Side-chain choices in a minibinder against bacterial GDP-mannose pyrophosphatase

Target, bacterial GDP-mannose pyrophosphatase: MSEENPWQVRRCTQVYDNPWLSLEHNDVINPAGKDGIYGVVRFKTKAVAILPIDEQGFTWLVGQYRFAVDQYHWELPMGGAPLGEAPLACAQRELAEETGLIAESWQLLQTLHLSNSVTDEQGFIYLAKGLTQGAAAPEETEQLQVQRIEATTALQWVMDGKITDAMTVAALQGARLRGLI

Starting minibinder, 64 residues: SRAEFRRSPEFRRAVEILRRVAERYGYEVPEWKLMAYALVVKAYSGSLEPEGLEEYFRRIRGYR

Folding the sequences together gives this model.
């Protein structure tokens, strides 16, 4: 059986564009050989999340109001890697920006696609260890809330449905499965 | 040490260089972000020369 692409694109039109994403409309011939349409959100950044774990088993969560889902969420430190920034470099920058932390050890734990039927957004999850507080950034920024919390407590919040961010869920559950927490 | 670096003339110089670079590229960047950039460059890149700081800023903004 072939895993080759069965789709045919008759026409692709960009119908929206901003600094972070674009929306395209495709007129297609689907795998059944019929005319159809397919909308895709194209991301201009890669999603990067950091799971910092200190020697006492604590991690850091960032709280903010999420416009897209109209809810306040607690999540791992994360951000987008723009064109030209490697995902690891983004992870190092975002951890410092949001928590003030610098880490000696970095490991890519997992990659994922956030919703592969709708968008091409890729996610990268890094483990960060050997933590030191490099700046007093959290109190000085006031744009985000930051809390240091036991990683097992954060995982319980995932299990209780209190944390629903996909990258955070994947990171904490994956860390438990790997014996990291 | 990173704590000593944050108090140093070297750190203050790096933050100022980054501020001027951001201004040249038309970005208004909060001081706390510039401070984080300087710390990241010091911790992971090692070079705080003006060219290195400008290259870092271009990279994180997606320029080549």
């Amino acid at each position: 059986m072939s895993e080759e692409n069965p789709w045919q694109v008759r026409r692709c039109t960009q119908v929206y564009d901003n600094p972070w994403l674009s929306l395209e409309h495709n007129d297609v011939i689907n795998p059944a050989g019929k005319d159809g349409i397919y909308g895709v959100v194209r991301f201009k950044t890669k999603a990067v999340a950091i799971l910092p774990i200190d020697e006492q088993g604590f991690t850091w969560l960032v709280g903010q109001y999420r416009f897209a889902v109209d809810q306040y969420h607690w999540e791992l430190p994360m951000g987008g890697a723009p064109l030209g920034e490697a995902p690891l470099a983004c992870a190092q920058r975002e951890l410092a920006e949001e928590t003030g932390l610098i880490a000696e050890s970095w490991q890519l734990l997992q990659t994922l696609h956030l919703s592969n039927s709708v968008t091409d957004e890729q996610g990268f999850i890094y483990l960060a260890k050997g933590l030191t507080q490099g700046a007093a950034a959290p109190e000085e920024t006031e744009q985000l809330q930051v809390q240091r919390i036991e990683a097992t407590t954060a995982l319980q919040w995932v299990m209780d449905g209190k944390i629903t961010d996909a990258m955070t869920v994947a990171a904490l559950q994956g860390a438990r499965l790997r014996g990291l927490i | 040490s990173r704590a000593e670096f944050r108090r140093s003339p070297e750190f203050r110089r790096a933050v100022e260089i980054l501020r001027r670079v951001a201004e040249r590229y038309g970005y208004e960047v909060p001081e706390w972000k510039l401070m984080a950039y300087a710390l990241v460059v010091k911790a992971y890149s090692g070079s705080l020369e003006p060219e290195g700081l400008e290259e870092y800023f271009r990279r994180i903004r997606g320029y080549r």

The site on the target spans helical residues Q92, R93, A96 and E97, strand residues including I102, A103 and W106, and loops around P82–E85 and G134–T141. The binder lays helix 3 against it, supported by helices 1 and 4. All structures and outcomes here are computed rather than measured, and real binding may differ. Each design is ranked against the template, the best design so far.

1. Does A36→N make the binder stick better? Result: No, predicted binding is worse. A36, on helix 3, rests against target A96 and E97, while the asparagine variant has no reliable bound arrangement. A polar amide may be costly to bury here.

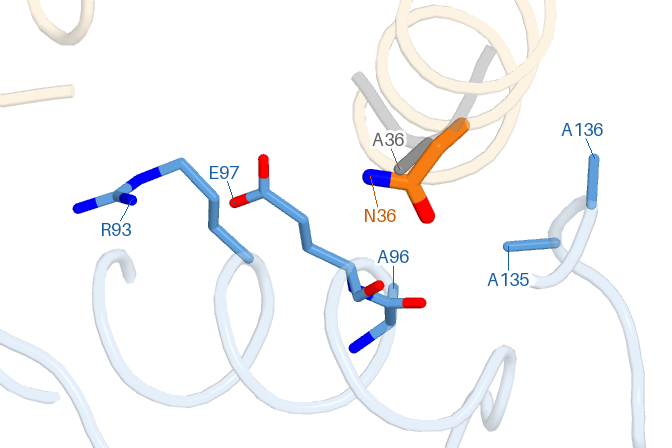
A36→N beside target R93, A96, E97, A135 and A136, with the old side chain gray, the new one orange and target residues blue. Only one of the repeated predictions is pictured each time, with dashes for its possible hydrogen bonds; only those that persist from model to model count as bonds in the text.

2. Does binding rise after G62→Y? Result: No, it is predicted to fall. G62, on helix 4, only grazes target P82 and L83, and with tyrosine the binder's placement becomes uncertain. There may be too little room for a ring beside this loop.

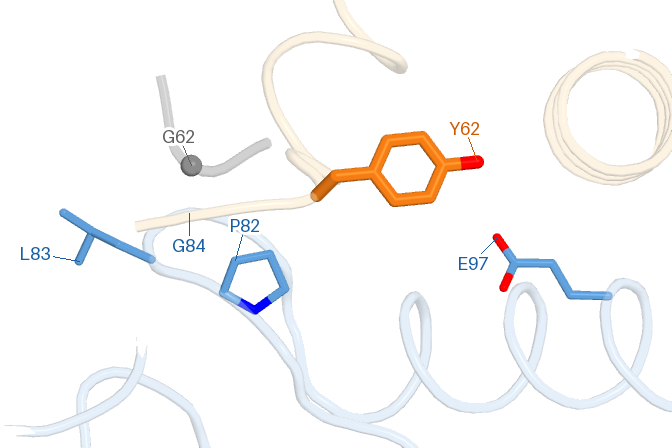
G62→Y, overlaid on the template's pose, with target P82, L83, G84 and E97.

3. Would R6→F + R61→W bind more weakly than the template, or more strongly? Result: More weakly, by prediction. R6 on helix 1 lies against target A135, and R61 on helix 4 skims target P82. With both aromatics no dependable complex emerges, and neither mutation can be blamed alone.

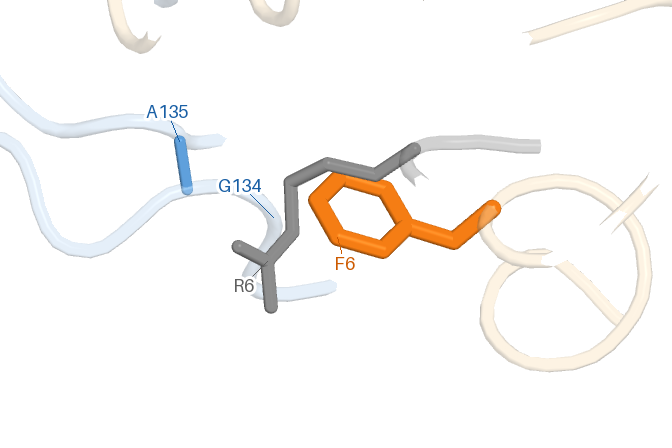
R6→F with target G134 and A135.

4. Is the binder improved by Y44→F? Result: It appears not; modelled binding worsens greatly. Y44, on helix 3, nestles against target Q92, I102 and W106 and hydrogen-bonds to the backbone of A103. Phenylalanine lacks only the hydroxyl, yet the binder loses its clear placement, which suggests that this bond is an anchor.

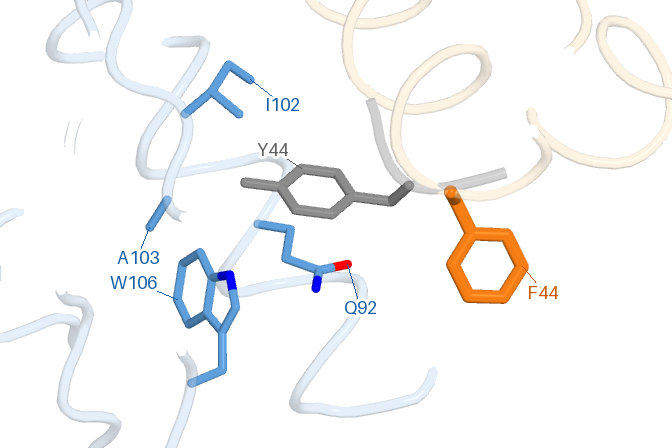
Y44→F, overlaid on the template's pose, with target Q92, I102, A103 and W106.

5. Does R2→K + I60→F tighten the binder's hold? Result: No, predicted binding is far worse. R2 on helix 1 touches target I102 and hydrogen-bonds to T132, while I60 on helix 4 meets target E85 and R93. The variant cannot be placed reliably. Lysine's shorter reach, phenylalanine's bulk or both could be responsible.

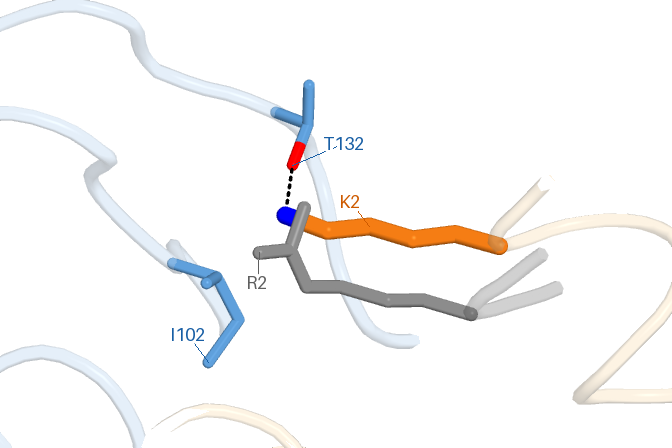
R2→K with target I102 and T132.

6. Does affinity go up with A43→G? Result: No, computed affinity drops sharply. The methyl of A43, on helix 3, sits against target I102, and without it the complex is poorly defined. Glycine removes that nonpolar contact and may also loosen the helix.

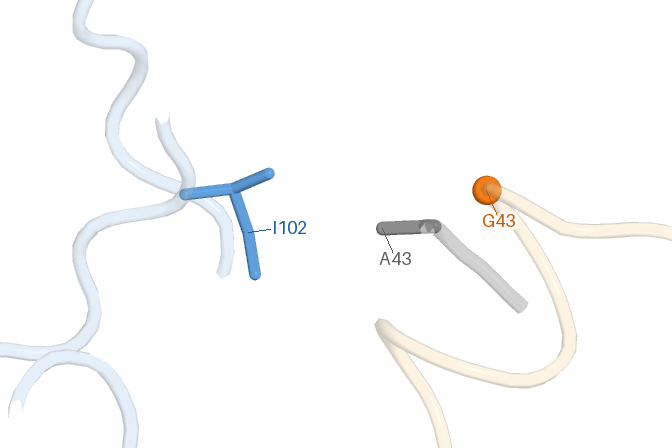
A43→G, overlaid on the template's pose, with target I102.

7. Is W32→Q weaker than the template, or stronger? Result: Probably neither; predicted binding is roughly equal, and the template stays. W32, on helix 3, leans on target E97 and T141, whereas glutamine merely brushes P138. The large ring seems replaceable, though the contacts do not explain why.

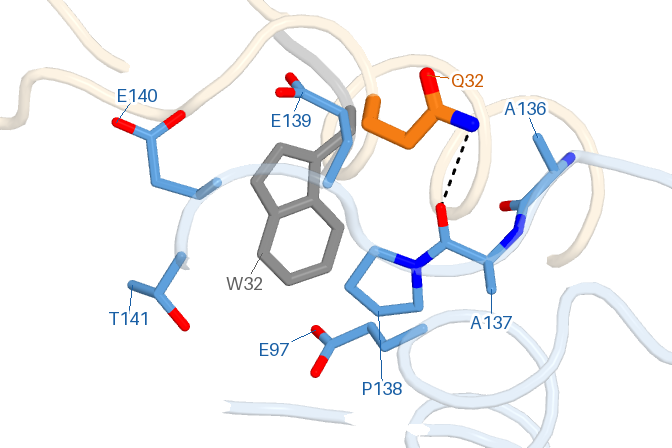
W32→Q with target E97 and A136 through T141.

8. Is W32→L an improvement? Result: Apparently not; modelled binding is much worse. The contacts with target E97 and T141 give way to an uncertain placement. Since glutamine is tolerated, size alone is an unlikely cause. Tryptophan and glutamine both carry an N–H group, which may suit these polar surroundings better than leucine's pure hydrocarbon.

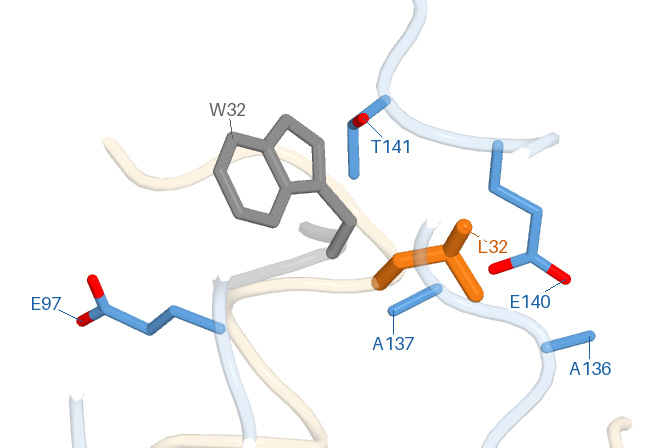
W32→L, overlaid on the template's pose, with target E97, A136, A137, E140 and T141.

9. Does A36→V help the binder stick? Result: Yes, predicted binding improves greatly, and this design becomes the template. Valine meets the same target residues as alanine, A96 and E97, while binder L39 loses its contact with target G134. Given the asparagine result, the likely benefit is a fuller fit from specifically nonpolar bulk.

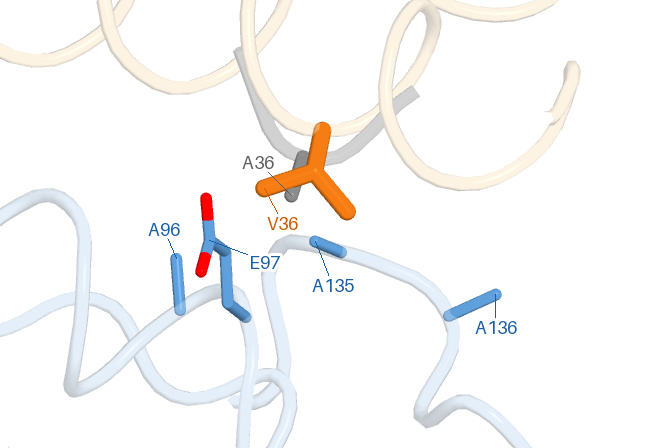
A36→V with target A96, E97, A135 and A136.

10. Does binding increase after Y44→T? Result: No, it is predicted to fall steeply. The variant has no trustworthy bound position. Threonine keeps a hydroxyl but is probably too short to reach the backbone of target A103 or cover Q92, I102 and W106. Together with phenylalanine, it suggests that ring and hydroxyl are needed in combination.

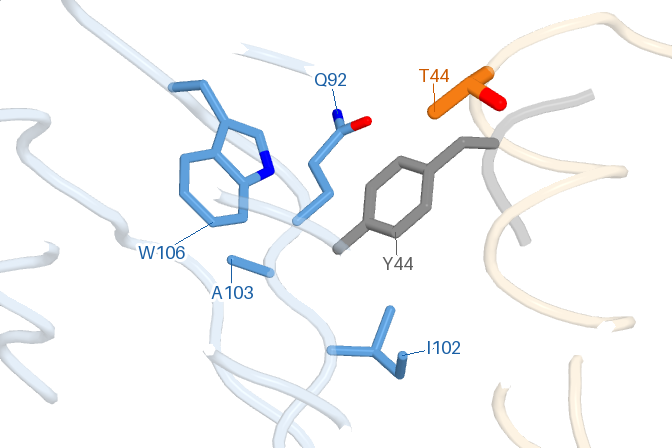
Y44→T with target Q92, I102, A103 and W106.

11. Would R2→L weaken binding or strengthen it? Result: It is expected to strengthen it, and L2 joins V36 in the template. Leucine gives up arginine's hydrogen bond to target T132 but stays against I102. A wholly nonpolar side chain is plausibly the better partner for that isoleucine.

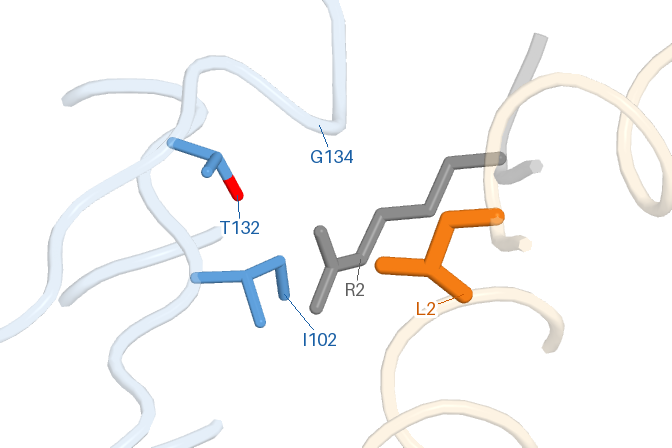
R2→L with target I102, T132 and G134.

12. Is the binder better for R6→M? Result: It seems not; computed binding is far worse. In the current template, R6 hydrogen-bonds to the backbone of target G134. Methionine's side chain cannot donate that bond and hardly reaches G134, so the loss probably reflects a missing tether to this loop.

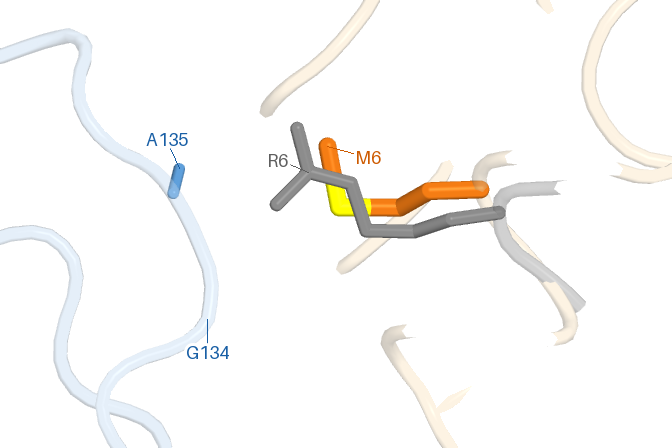
R6→M with target G134 and A135.

13. Does L39→V + R61→Y give a firmer grip? Result: Yes, predicted binding improves, and both mutations enter the template. On helix 3, L39 touches target A135, whereas V39 touches I102 as well. Binder L2 also gains contact with target G134. Neither R61 nor Y61 engages the target consistently, so the contacts point toward valine, but no design separates the two mutations.

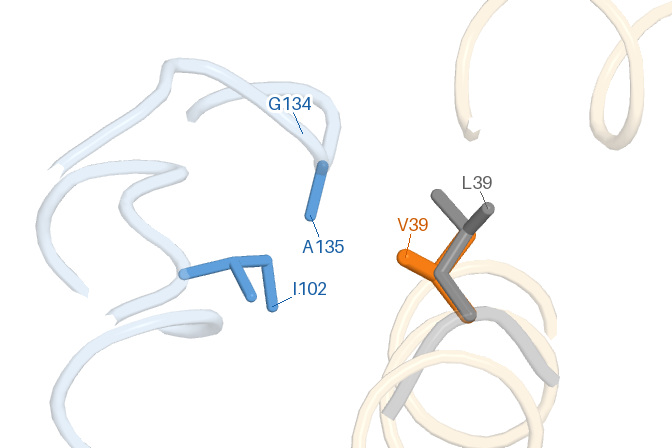
L39→V with target I102, G134 and A135.

14. Does affinity rise with K33→D + V40→M? Result: No, modelled affinity falls a long way. On helix 3, K33 lightly touches target E97, and V40 skirts target Q92, R93, A96 and I102. The variant finds no convincing fit. Aspartate may repel E97, or methionine may crowd the interface, but their effects cannot be told apart.

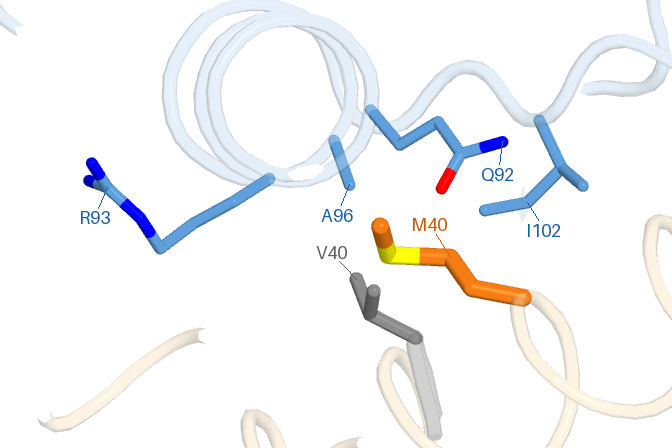
V40→M with target Q92, R93, A96 and I102.

15. Would Y37→L bind more loosely than the template, or more tightly? Result: More loosely, by prediction. Y37, on helix 3, lies against target R93, while leucine keeps no lasting contact. The hydrogen bond from binder R6 also shifts from the backbone of target G134 to that of A135. An aromatic face probably suits R93 better than a shorter aliphatic chain does.

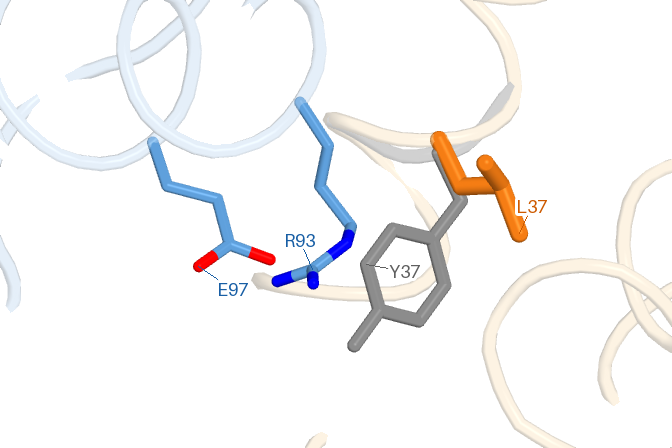
Y37→L with target R93 and E97.

The top-ranked design carries R2→L + A36→V + L39→V + R61→Y. It is predicted to bind far better than the start, with a confidently modelled interface.

Final sequence: SLAEFRRSPEFRRAVEILRRVAERYGYEVPEWKLMVYAVVVKAYSGSLEPEGLEEYFRRIYGYR

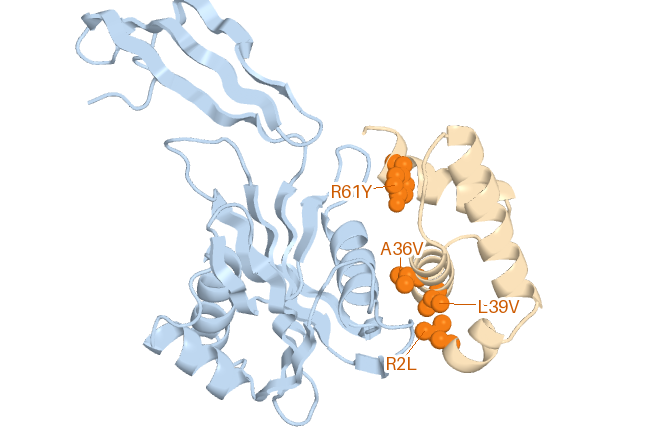
The whole final complex, with the target pale blue, the binder pale orange and side chains that differ from the start as orange spheres.

What, then, does this target want from a binder? The predictions favor an interface carried by helix 3. Y44 supplies a ring against target Q92, I102 and W106 and a hydroxyl for the A103 backbone. Binder V36 offers compact nonpolar bulk to target A96 and E97, and binder Y37 offers an aromatic face to target R93. Target I102 is favorably surrounded by nonpolar binder residues L2, A43 and V39, the last tested only alongside Y61. Binder position 6 favors arginine, with its hydrogen bond to the target's loop backbone, and position 32 accepts tryptophan or glutamine.

The predictions disfavor phenylalanine or threonine at binder position 44, glycine at 43, asparagine at 36, leucine at 32 or 37, methionine at 6 and tyrosine at 62. R6→F + R61→W, R2→K + I60→F and K33→D + V40→M are disfavored as pairs, with the share of each mutation unknown.